# Tuning a helical minibinder against a DUF1795 protein

A tryptophan on a beta strand is the landmark of this site on a DUF1795 domain-containing protein from Mesorhizobium. Around it, the sheet offers aromatic and small side chains, bordered by a helix rich in charges. A 93-residue minibinder meets this surface with its helices 2 and 5. All structures and binding effects here are computed, and none is measured.

Target sequence: MRRIVLAFACILCSTALVQPKPWQHFGVKEFGFIFDVPPGFALSQRSDQGAAFEGERRAFLAVWGARLGKASFEAEIEHRMMQDEKDGWRLTYRRLTPKWASYSGIKEGQIRYVRAIKVCADRAALFTINYSRDEKVPYDPIVVGMVRSLRAEGC

Starting binder: DKNMEKIEELLKDLLSDSESDRLYFMTVFVIRRRVSPKGKKLFAEFLKIAKANRGKNKKRIGEDFDRAVSKAGLSEEDQKILREYARLVLDRV

Here is the predicted structure of the unmutated complex.
């Protein structure tokens, strides 16, 4: 008698109390991308191209669209990698393909993770998250979730 | 805050292309939260000078700002942040 009593279904409604906090949907139609903001990040600034959010312990998250202009997607991402290295980030991971890229680095006890995807013929969508190196373990699954959530939509 | 409004306005002018999109967000984020009111005033004056020079005299502007930051009685954290973000902005203009 697994579902005989609706009262047990009401007791099973209490199991909804154990669901993880929802991620919030975000998107910029003008740039044709969507993204999910992890719990604990609050909107701090907005523009026509994207938004910035603050997490606990001054974690920084930005997600935005960029036009490639005449640059290829790869050339754009290589330029951003070089800018981060010039700014003192030691890149410890990098992967670049024609359709997506990810790279990360360290600077002064902080981790920066960057994900980019090619969107439509002439745009990219990117996020950058900075967080304390001490928080790497709890952030690893959060970064995976953000990477999976960054998608093209509406081209 | 009048100084933060001025900083945001001047940064939009200075960092108006797609290569500066993240730098704009991060500069506003850091300056608003971590820099004292006196440090914000100095940063606003720095941005005003940088805008007036339209990418010229960057080395001199940077050196003058470093001296101003050193003389203003700011905390070590204020000074570090202001010097770092001034350099990042000047590299972009």
């Amino acid at each position: 008698m697994r579902r005989i009593v609706l009262a047990f279904a009401c007791i099973l409604c209490s199991t909804a109390l154990v669901q993880p906090k929802p991620w919030q949907h975000f998107g910029v139609k003008e740039f044709g991308f969507i993204f999910d903001v992890p719990p604990g990040f609050a909107l701090s600034q907005r523009s026509d191209q994207g938004a910035a959010f603050e997490g606990e312990r001054r974690a920084f998250l930005a997600v935005w669209g960029a036009r490639l202009g005449k640059a290829s997607f790869e050339a754009e991402i290589e330029h951003r990698m070089m800018q981060d290295e010039k700014d003192g980030w030691r890149l410890t991971y990098r992967r670049l393909t024609p359709k997506w890229a990810s790279y990360s680095g360290i600077k002064e006890g902080q981790i920066r993770y960057v994900r980019a995807i090619k969107v439509c013929a002439d745009r990219a969508a990117l996020f950058t998250i900075n967080y304390s190196r001490d928080e790497k373990v709890p952030y690893d699954p959060i970064v995976v979730g953000m990477v999976r959530s960054l998608r093209a939509e509406g081209c | 805050d009048k100084n933060m409004e001025k900083i945001e306005e001047l940064l939009k002018d200075l960092l108006s292309d797609s290569e500066s999109d993240r730098l704009y967000f991060m500069t506003v984020f850091v300056i608003r939260r971590r820099v004292s009111p006196k440090g914000k005033k100095l940063f606003a004056e720095f941005l005003k000078i940088a805008k007036a020079n339209r990418g010229k005299n960057k080395k001199r502007i940077g050196e003058d700002f470093d001296r101003a930051v050193s003389k203003a009685g700011l905390s070590e954290e204020d000074q570090k942040i202001l010097r770092e973000y001034a350099r990042l902005v000047l590299d972009r203009v």

Each design makes one edit to the baseline, meaning the best binder so far.

## Design 1: R22->H

Binder R22, on helix 2, rests against target W64 and T128, hydrogen-bonds to T128 and forms a salt bridge with D84, close to the positive R112. With histidine, predicted binding is much weaker. Only the W64 contact survives, probably because the shorter side chain cannot reach the polar partners.

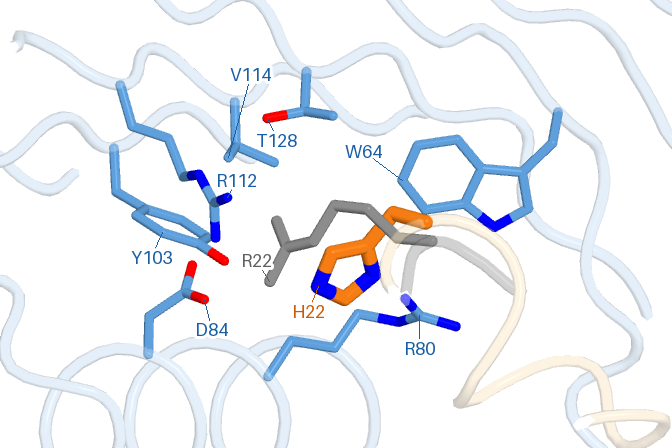
R22->H near target W64, D84 and T128, with the old side chain gray, the new one orange and target residues blue. Here and below, any dashes link polar atoms that lie close in one sampled model; a bond that most other predictions lack is treated as absent in the text.

## Design 2: R22->V

Valine replaces the same arginine, which links target W64, D84 and T128. Predicted binding is reduced. V22 touches only W64, and a new backbone hydrogen bond from binder F25 to target Q45 apparently does not make up the loss.

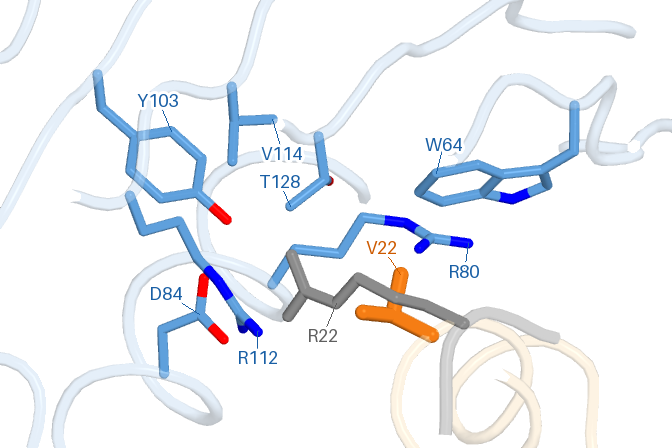
R22->V beside target W64, D84 and T128.

## Design 3: E19->R

Binder E19, on helix 2, only grazes target H79 and R80. Arginine improves predicted binding, and this design becomes the baseline. R19 forms a salt bridge with target E76 and both touches and hydrogen-bonds to H79, while binder D91 gains a hydrogen bond to target Q83. A long, positive side chain plausibly suits the neighborhood of E76 better than an acid does.

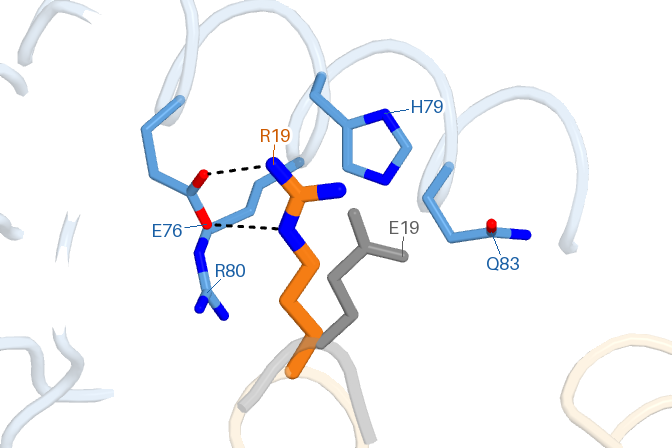
E19->R with target E76, H79, R80 and Q83.

## Design 4: R22->K

Lysine keeps the positive charge of binder R22, which pairs with target D84 and hydrogen-bonds to T128. Predicted binding is sharply reduced. K22 retains the salt bridge and lies against W64, R112 and T128, but lacks the hydrogen bond. Charge alone therefore seems insufficient: arginine's flat, branched head may fit here in a way that lysine's compact amine cannot.

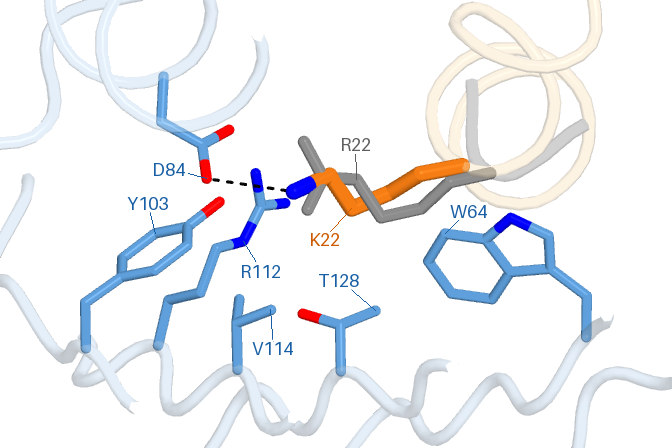
R22->K among target W64, D84, R112 and T128.

## Design 5: R22->A

This edit trims binder R22, with its reach to target D84 and T128, down to a methyl group. The result is far weaker predicted binding. A22 still touches W64, but losing the other partners likely outweighs a new backbone hydrogen bond between binder S18 and target R80.

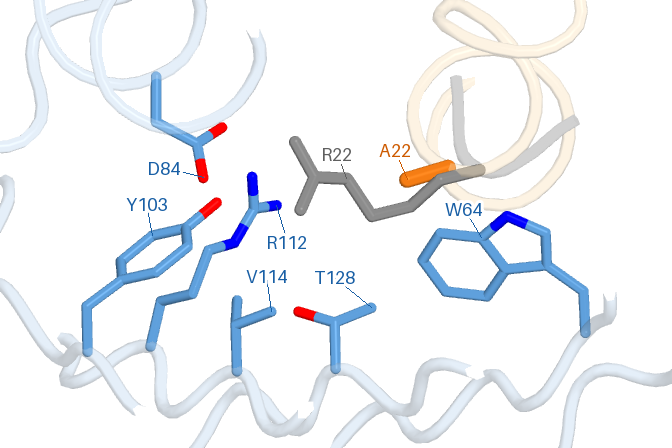
R22->A facing target W64, D84 and T128.

## Design 6: L88->H

On helix 5, binder L88 leans against target D87. Histidine leaves predicted binding essentially unchanged, so leucine stays. H88 adds a hydrogen bond to D87 while binder D91 loses its bond to target Q83, and the two changes may cancel.

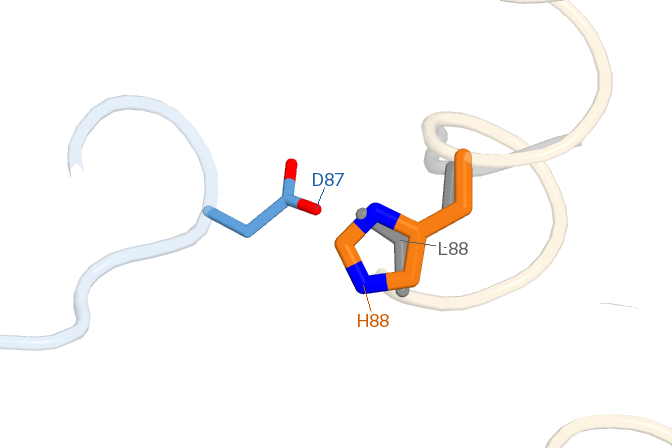
L88->H next to target D87.

## Design 7: R19->Y

Tyrosine takes the place of binder R19, which engages target E76 and H79. Predicted binding is weaker. Y19 instead touches target Q49, and binder D91 loses its links to target Q83 and K86. This suggests that the binder shifts, loosening its hold on the target helix.

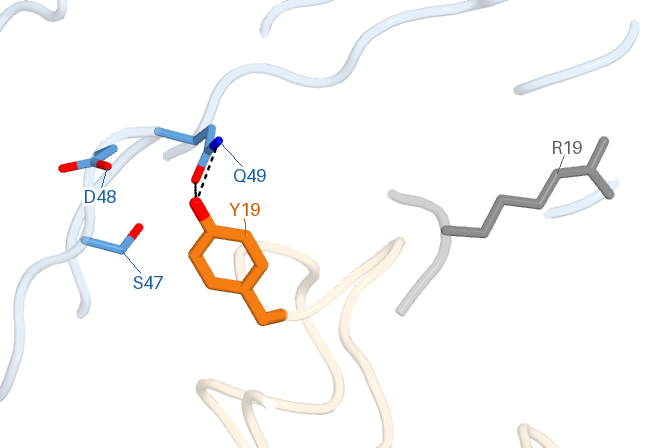
R19->Y near target S47, D48 and Q49, with the old binder laid onto the new pose.

## Design 8: R92->H

In the current baseline, binder R92 on helix 5 contacts target Q83 and forms a salt bridge with D87. Histidine reduces predicted binding. H92 makes no lasting target contact, presumably because it is shorter and mostly uncharged. The bond from binder D91 to target Q83 also disappears.

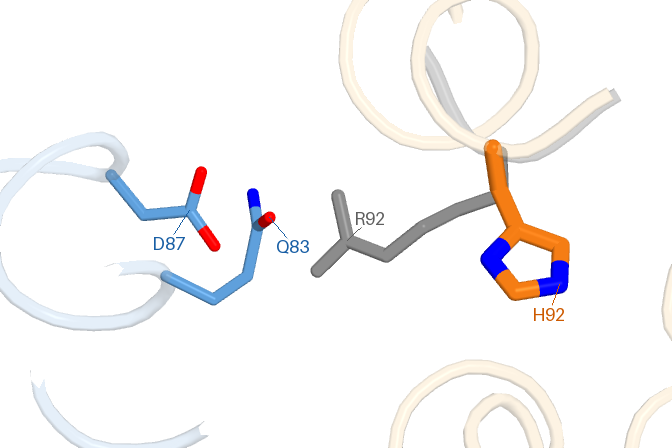
R92->H with target Q83 and D87.

## Design 9: R22->M

Methionine puts a long, neutral chain where binder R22 meets target W64, D84 and T128. Predicted binding comes out weaker. M22 fits against W64, R112 and T128 but supplies neither the salt bridge nor the hydrogen bond, so packing seems only a partial substitute in this baseline.

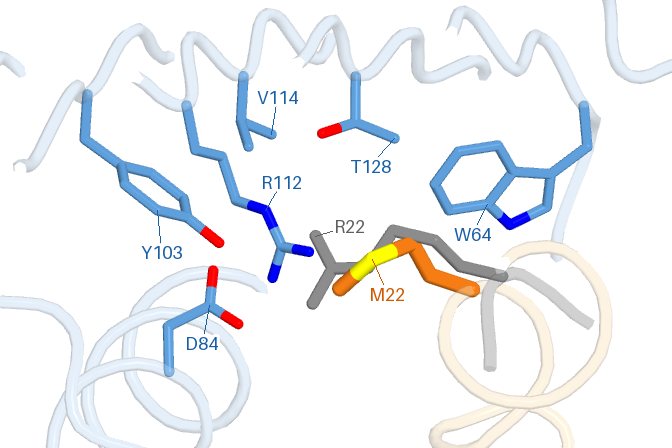
R22->M among target W64, D84, R112 and T128.

## Design 10: L88->Q

Glutamine replaces binder L88, the hydrophobic neighbor of target D87. Predicted binding is stronger, and Q88 joins R19 in the baseline. Q88 still touches D87 without a new hydrogen bond, and binder R19 loses its bond to target H79, so the contacts do not explain the gain. An amide may simply be more comfortable beside a carboxylate.

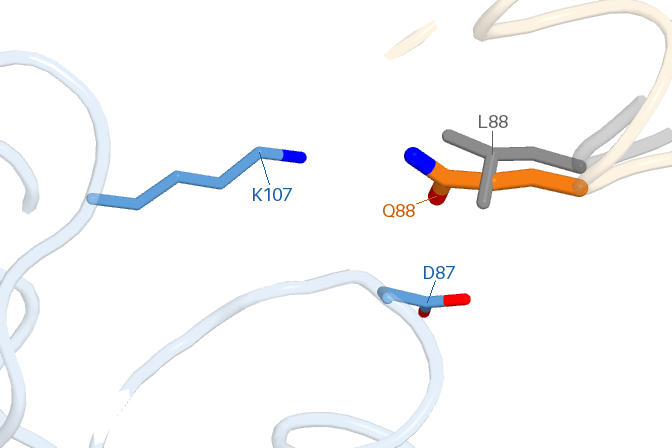
L88->Q beside target D87 and K107.

## Design 11: D21->Q

At this stage, binder D21 on helix 2 touches only target W64. With glutamine, predicted binding is improved, and the edit is carried forward. Q21 keeps W64, reaches Q49 and hydrogen-bonds to S47, probably helped by its extra length and its ability to donate a hydrogen bond. Nearby, binder S18 bonds to the backbone of target R67, and the backbone of binder R19 to target R80.

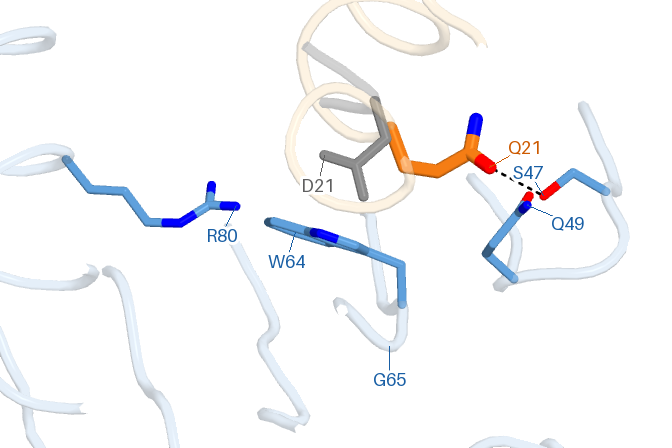
D21->Q with target S47, Q49 and W64.

## Design 12: R33->K

Binder R33, on helix 2, lies against target E54 and forms a salt bridge with it. Predicted binding is about the same with lysine, and the baseline keeps arginine. K33 gives up the packing but preserves the bridge, suggesting that either positive residue serves here.

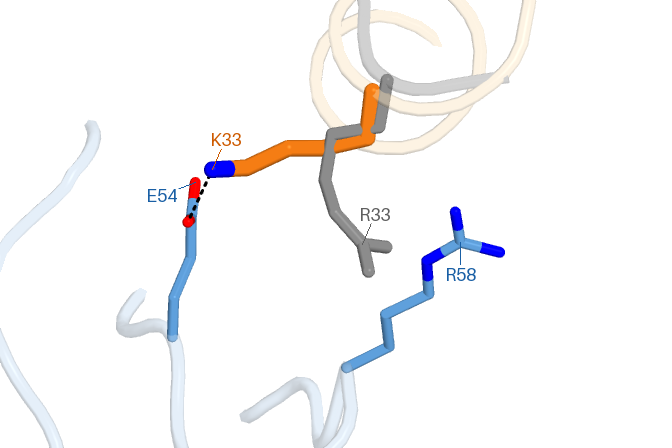
R33->K near target E54 and R58.

## Design 13: R19->F

Binder R19 now rests on target R67 and E76, with its backbone bonded to R80. Phenylalanine makes no appreciable difference to predicted binding and is not kept. Its ring settles against target H79, R80 and Q83, apparently trading one useful set of contacts for another. Tyrosine was tested on an earlier baseline, so its poorer result cannot be pinned on the hydroxyl.

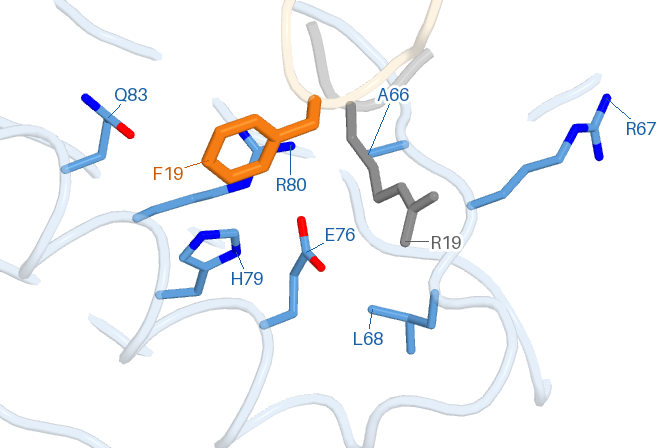
R19->F with target R67, E76, H79, R80 and Q83.

## Design 14: R22->M

Methionine returns, this time in a binder carrying Q21 and Q88. Binder R22 still engages target W64, D84 and T128, but now sits near the positive R80 as well as R112. Predicted binding is roughly unchanged, and arginine stays. M22 touches only W64, which does not explain the tolerance. Relief from the added charge repulsion may offset the lost bonds.

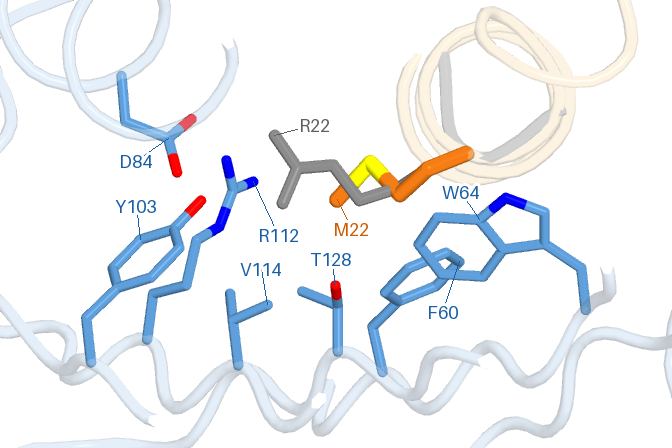
R22->M near target F60, W64, D84, R112 and T128.

## Design 15: D91->S

Binder D91, on helix 5, forms a salt bridge with target K86. Predicted binding holds about level with serine, so the baseline stands. S91 has no persistent target contact, which suggests that this bridge contributes little, as is common for ion pairs exposed to water.

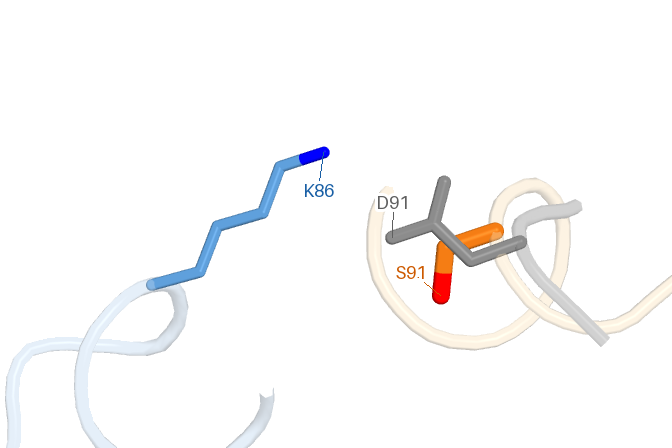
D91->S beside target K86.

## The design with E19->R, D21->Q and L88->Q

The best design overall carries these three edits, and its predicted binding is much stronger than that of the starting binder. Its interface is modelled with confidence.

Final binder: DKNMEKIEELLKDLLSDSRSQRLYFMTVFVIRRRVSPKGKKLFAEFLKIAKANRGKNKKRIGEDFDRAVSKAGLSEEDQKILREYARQVLDRV

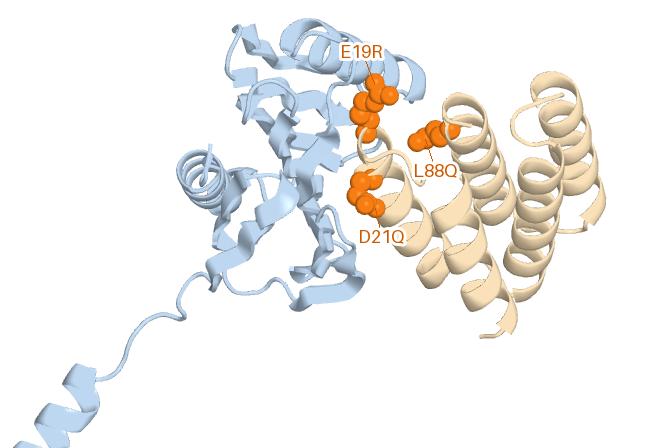
The whole final complex, with the target pale blue, the binder pale orange and side chains that differ from the start as orange spheres.

## What this target wants from a binder

On helix 2, the predictions favor arginine at binder position 22, lying on target W64 and reaching D84 and T128. Histidine, lysine, alanine and valine are best avoided there, and methionine matches arginine only in the later background. Position 21 favors glutamine over aspartate for reaching target S47. Position 19 favors arginine over glutamate or tyrosine, with phenylalanine comparable in the final background.

Farther along, binder F25, M26 and F29 cover the sheet around target F60, although no edit tests their importance. Position 33 accepts arginine or lysine opposite target E54.

On helix 5, the predictions favor glutamine at position 88 beside target D87, and arginine over histidine at 92, while the acid at 91 appears dispensable. Because one edit can fare differently as its neighbors change, these preferences are best read together with the baseline in which they appear.